The starting design is a nanobody, a single antibody domain of 124 residues, directed at an anti-sigma factor antagonist from Aliidiomarina. How it sits is uncertain, as the modelling cannot place it reliably on the target. All structures and binding outcomes described here come from computation rather than measurement.

Target sequence: MSLTTEYANEGKQFIIHVSGRFDFSRVQEFRKSYDGMKESVRQVVIDFRKTEYIDSSGLGMLLNMRKSLGVDGRSYYLINCTASVRKVLDISRFDKLFVID

Starting nanobody: QVQLVESGGGLVQAGGSLRLSCAASERTFREYNMGWFRQAPGKEREFVAAIYAKSGRTDYADSVKGRFTISRDNNKNTISLQMNSLKPEDTAVYYCAATQGRRLLNLIVLYDHWGQGTQVTVSS

Predicted complex (target, then binder):
Amino acid sequence: MSLTTEYANEGKQFIIHVSGRFDFSRVQEFRKSYDGMKESVRQVVIDFRKTEYIDSSGLGMLLNMRKSLGVDGRSYYLINCTASVRKVLDISRFDKLFVID
Amino acid sequence: QVQLVESGGGLVQAGGSLRLSCAASERTFREYNMGWFRQAPGKEREFVAAIYAKSGRTDYADSVKGRFTISRDNNKNTISLQMNSLKPEDTAVYYCAATQGRRLLNLIVLYDHWGQGTQVTVSS
């Protein structure tokens, strides 16, 4: 289970790939994953392709990231969600703050 | 499994034009959203243009708007990129890519299938 990060599109996109559980056990790892993110980033993407589980702690981690990195000139994306992860996001109305694809 | 093969790359002088083509091997080609990406030496791969499967809508990177035109031919299972008014900074390997069921086409991570690329070199 790991987090990995990468830049794309000439440094305008930053992608965090999450595997396994996205819960309170990953809080420090997740927070560290976007430390020092380039100022050029305009699209921040969380790739949930390999994410099996998300709970309220995971939702809070996403909100804290969005608050920390800011929304002026940046958009936030949650992609490749499994059915179970998507259901949690939909119930919590995360589509109001994140583009879910 | 879709396979993608780009063609039409080459050397061209600044101000010139070039037309890239991408052939797909898949009968369900018309279900794929298609995109062009490029990678210059020492740089990350970047979005160039995309075309939606169903609506036929297009999207372009700001750096190529007005100069490049993406099009598709579902009968021939191809997409094309017409590149006009070429500049030396357009020099790159150009990649064709495909994805299904996506609303966002400018996010590189969403593309599941990639060609091997074709080199475009624009001399000054």

Residues are numbered sequentially along each chain, not by an antibody scheme. Every replacement is in the nanobody, and each round is compared with the parent sequence, meaning the best design up to that point.

## Round 1: N106S

N106S, in the third complementarity-determining loop (CDR3), leaves predicted affinity essentially unchanged. The binder's S106 forms a backbone hydrogen bond to target Q13, a contact that needs no particular side chain. The parent sequence is retained.

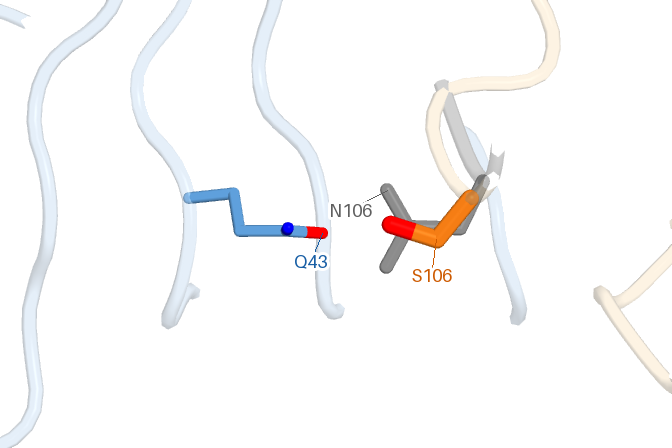
N106S beside target Q43, with the old side chain in gray, the new one in orange and target residues in blue. Here and below, any dashes link polar atoms that lie close in one sampled model; the discussion ignores those that don't recur across predictions.

## Round 2: D112S

Removing a negative charge late in CDR3 with D112S is predicted to be harmless, though it brings no gain. The serine forms no lasting contact with the target and is not carried forward.

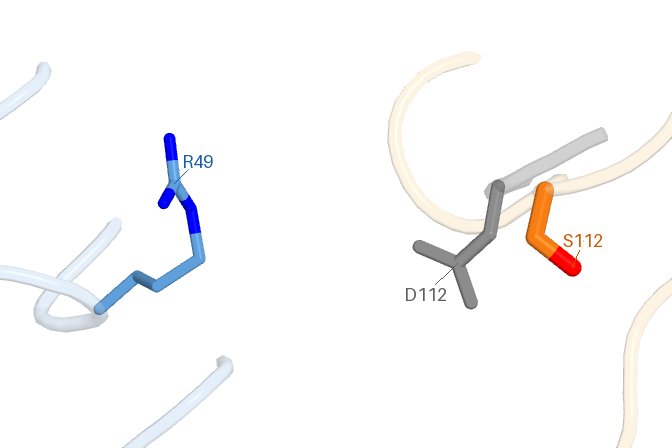
D112S shown with target R49.

## Round 3: F29V and R102G

The pair F29V, in CDR1, and R102G, in CDR3, underperforms in silico and is dropped. One removes an aromatic ring and the other a long, positively charged side chain. The binder's position remains unresolved, and the loss cannot be assigned to either.

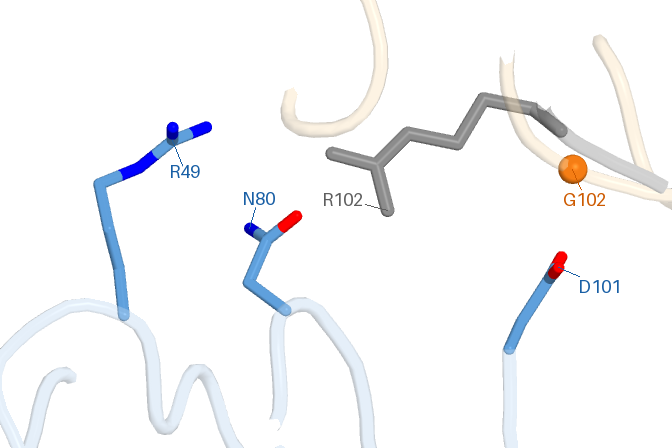
R102G shown with target R49, N80 and D101.

## Round 4: R102D and L104F

R102D and L104F together are predicted to be tolerated, performing about as well as the parent sequence, which stays. Reversing a charge and adding an aromatic ring in CDR3 still yields no dependable binding mode. Both may matter little, or their effects may cancel.

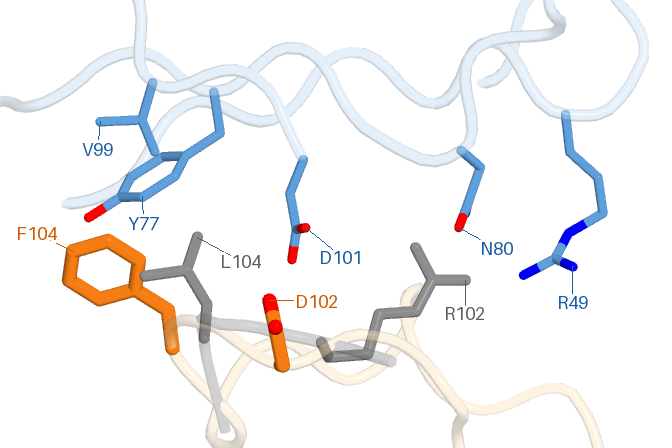
R102D and L104F shown with target R49, Y77, N80, V99 and D101.

## Round 5: R102H

With R102H alone, predicted affinity decreases. Histidine is shorter than arginine and usually neutral, but there are no reliable contacts to show whether either difference matters. The binder keeps R102.

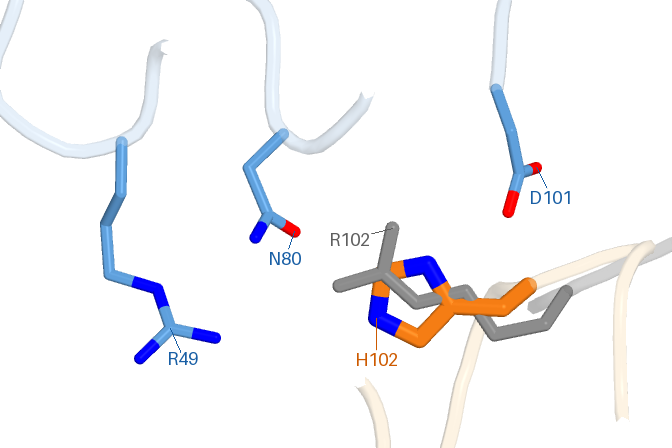
R102H shown with target R49, N80 and D101.

## Round 6: R103G

R103G, at the neighboring CDR3 arginine, is predicted to be harmful and is discarded. Glycine removes a charge and loosens the backbone, which might make the loop harder to order, though the placement is too uncertain to confirm this.

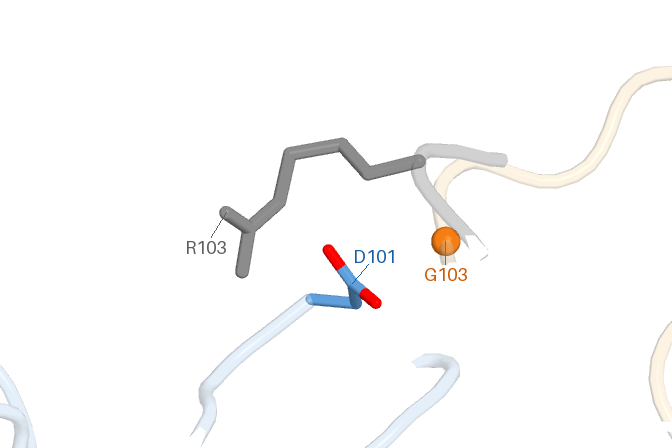
R103G near target D101, with the old binder laid onto the new pose.

## Round 7: G101L

A binder carrying G101L is predicted to bind worse, so the glycine stays. Glycine permits backbone angles that leucine disfavors, and CDR3 may need that freedom here. No target contact accounts for the result.

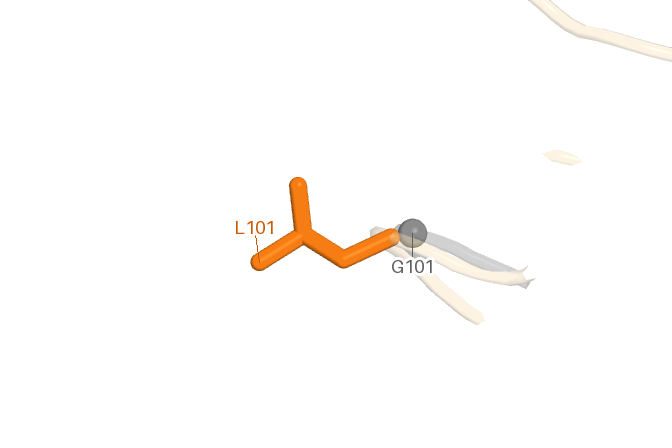
G101L, with no target residue close enough to be drawn.

## Round 8: L107W

L107W underperforms the parent sequence in silico and is set aside. It puts a broad, rigid double ring in the middle of CDR3 in place of an aliphatic side chain. Neither version docks convincingly, so contacts offer no explanation.

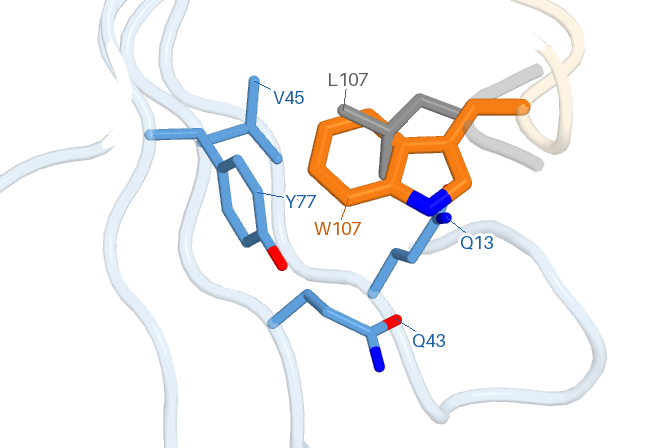
L107W shown with target Q13, Q43, V45 and Y77.

## Round 9: N106P

N106P is predicted to be damaging and is not kept. Proline restricts the backbone and lacks an amide hydrogen. Since serine is tolerated here and bonds through its backbone, those limits are a plausible cause, although this variant has no trustworthy placement.

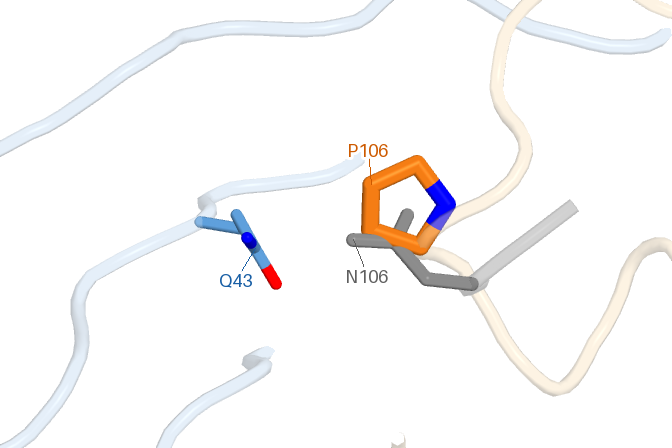
N106P shown with target Q43.

## Round 10: L107Y

Predicted affinity decreases with L107Y, and the parent sequence stands. The complex is again poorly defined, but the agreement with tryptophan suggests that large aromatic rings suit this binder position badly.

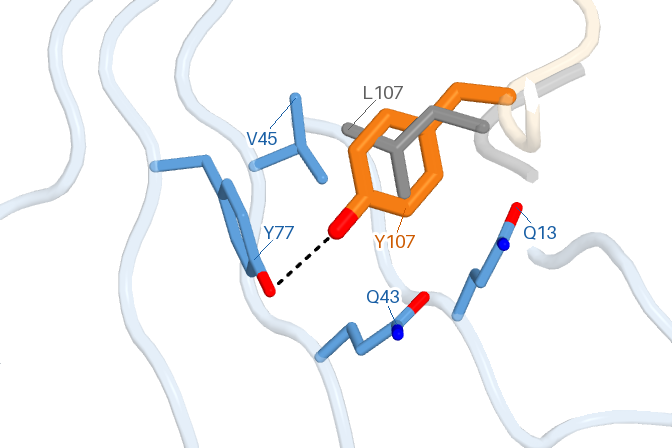
L107Y shown with target Q13, Q43, V45 and Y77.

## Round 11: R102W

R102W is predicted to bind worse and is rejected. Like histidine, tryptophan substitutes a ring for arginine's flexible chain. Without a settled interface, the reason for the loss remains open.

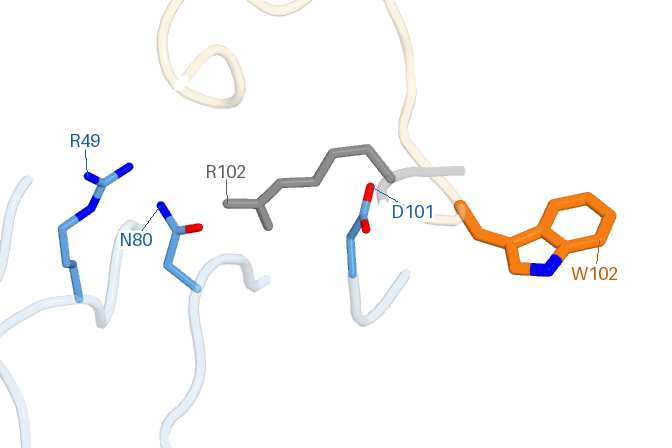
R102W shown with target R49, N80 and D101.

## Round 12: T99V and L107I

T99V and L107I, both in CDR3, together outperform the parent sequence in silico and are carried forward. The previously unplaced binder now has a defined position, with I107 resting against V45 and Y77 in the target's strands. Isoleucine branches nearer the backbone than leucine and may fit this nonpolar patch better than leucine or the aromatics.

The binder's V99, with a methyl where threonine has a hydroxyl, makes no persistent target contact but could influence the loop's shape. Neither replacement is tested alone, so the credit cannot be divided.

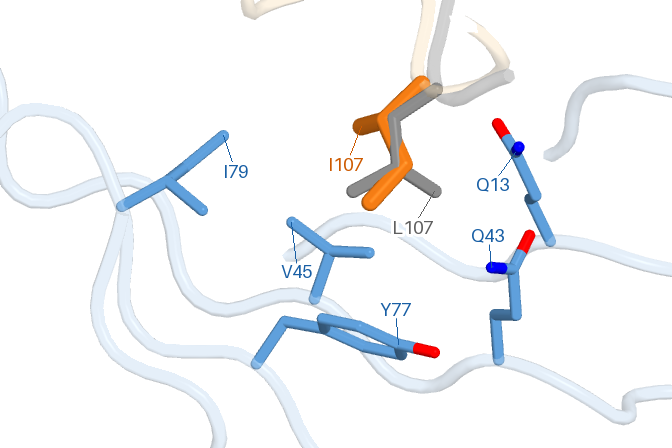
L107I shown with target Q13, Q43, V45, Y77 and I79.

## Round 13: N106Y

N106Y is predicted to be harmful, and the asparagine is retained. In the parent sequence, N106 makes backbone hydrogen bonds to target N9 and Q13. Tyrosine keeps only the Q13 bond, while lying against target Q43 and Y77 and hydrogen bonding to the latter. The binder's framework residue E44 also gains a bond to the backbone of target G11.

The cost appears further along the loop. Binder I107 trades its contact with target Y77 for one with Q43, and binder V109 loses both a backbone hydrogen bond to target R49 and its contact with I79. The ring seems to compete with I107 for Y77, displacing contacts worth more than those it adds.

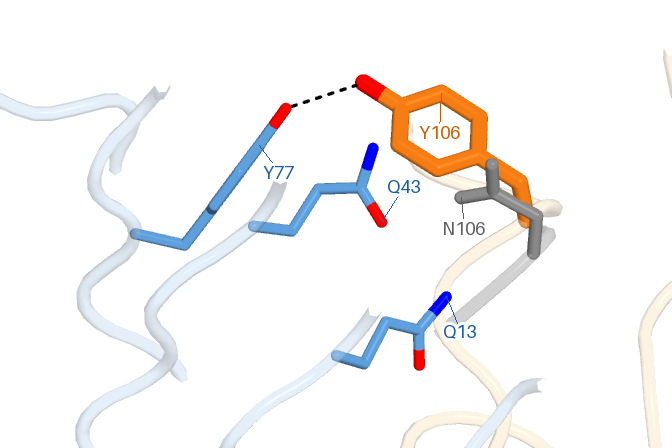
N106Y shown with target Q13, Q43 and Y77.

## Round 14: L104S

L104S is predicted to be advantageous and enters the parent sequence. The leucine at this CDR3 position touches target Y77 and makes a backbone hydrogen bond to target D101. Serine preserves both and adds a side-chain hydrogen bond to D101. A small hydroxyl plausibly suits this acidic neighbor better than a hydrocarbon does.

Elsewhere, binder framework residues K43 and E44 gain contacts with target E10, while binder V109 leaves target I79 and binder D112 loses a salt bridge with target R49. The gain may therefore also reflect a wider adjustment of the interface.

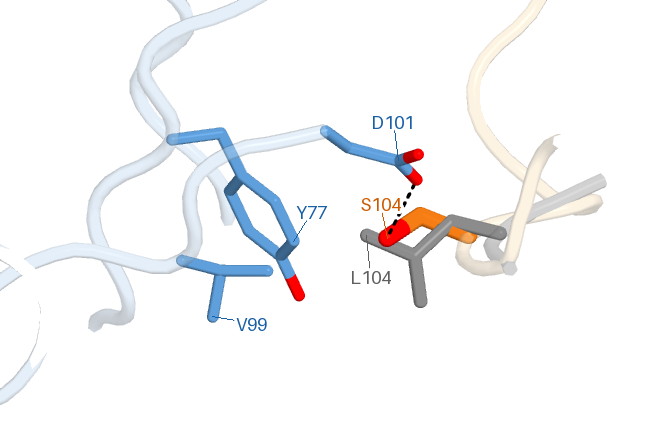
L104S shown with target Y77, V99 and D101.

## Round 15: V109H

With V109H, predicted affinity increases greatly, and this variant becomes the parent sequence. Valine at this CDR3 position contacts only target I15. Histidine keeps that contact, reaches target H17, hydrogen bonds to target E6, and makes backbone hydrogen bonds to target R49 and N80. Its ring offers both a flat face for packing and nitrogens for hydrogen bonding, which likely suits a site where nonpolar and acidic residues meet.

The surrounding loop also engages more closely: binder N106 gains a backbone bond to target N9, I107 meets target I79, and L110 meets target D101. The contacts of binder K43 and E44 with target E10 disappear, suggesting that they are dispensable.

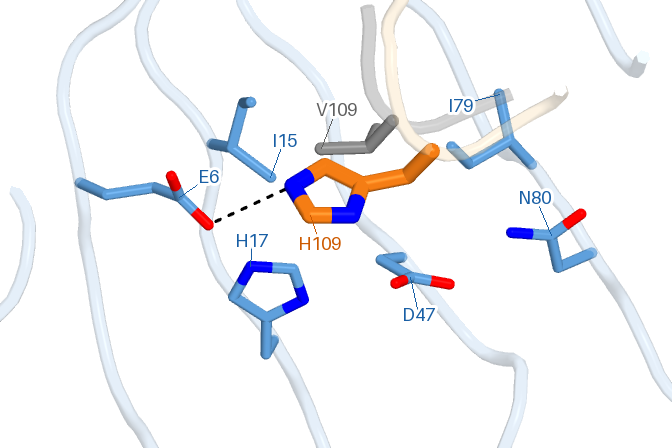
V109H shown with target E6, I15, H17, D47, I79 and N80.

## Round 16: S104N and I107W

Combining S104N with I107W is predicted to be severely damaging, and neither is kept. In the parent sequence, S104 engages target Y77 and D101, while I107 lies across target V45, Y77 and I79. After both are enlarged, the binder can no longer be placed reliably. Tryptophan's poor showing in round 8 makes it a likely contributor, but the asparagine's effect is not isolated.

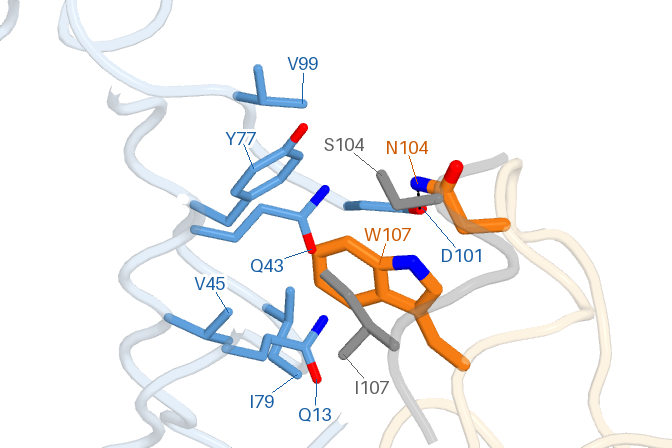
S104N and I107W shown with target Q13, Q43, V45, Y77, I79, V99 and D101.

## The final design and the target's preferences

The best design is that of round 15, carrying T99V, L104S, L107I and V109H. It is predicted to bind far better than the starting design, and its modelled interface is well defined.

Final nanobody: QVQLVESGGGLVQAGGSLRLSCAASERTFREYNMGWFRQAPGKEREFVAAIYAKSGRTDYADSVKGRFTISRDNNKNTISLQMNSLKPEDTAVYYCAAVQGRRSLNIIHLYDHWGQGTQVTVSS

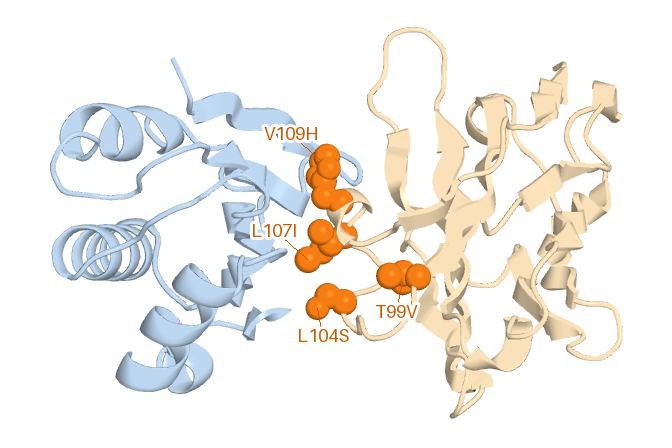
The whole final complex, with the target in pale blue, the binder in pale orange and side chains that differ from the start as orange spheres.

The predictions favor a CDR3 that lies across the target's strands and bonds to the adjoining loops. Binder position 109 gives the clearest gain, with a histidine that packs against target I15 and H17 and bonds to E6. Position 107 appears to want a compact, branched hydrophobic side chain for target V45, Y77 and I79; isoleucine serves, though it is tested only alongside T99V. Position 104 favors a small hydrogen-bond donor for target D101.

Unchanged residues complete the modelled interface. Binder R102 hydrogen bonds to target N80 and the backbone of D101, R103 bonds to D101 through its own backbone, and L110 covers I79 and D101. Binder N106 holds target N9 and Q13 through its backbone and Q43 through its side chain. In the framework, F47 makes a backbone bond to target N9, D62 forms a salt bridge with K12, and S63 bonds to E10. Binder E46 also touches E10, a potentially unfavorable pairing of like charges that remains untested.

The predictions disfavor large aromatics at binder position 107 and tyrosine or proline at 106. On weaker evidence, from designs with no reliable placement, they also disfavor histidine or tryptophan at 102, glycine at 103 and leucine at 101. Overall, they favor side chains that add a well-matched contact while leaving the loop's backbone bonds and nonpolar packing in place.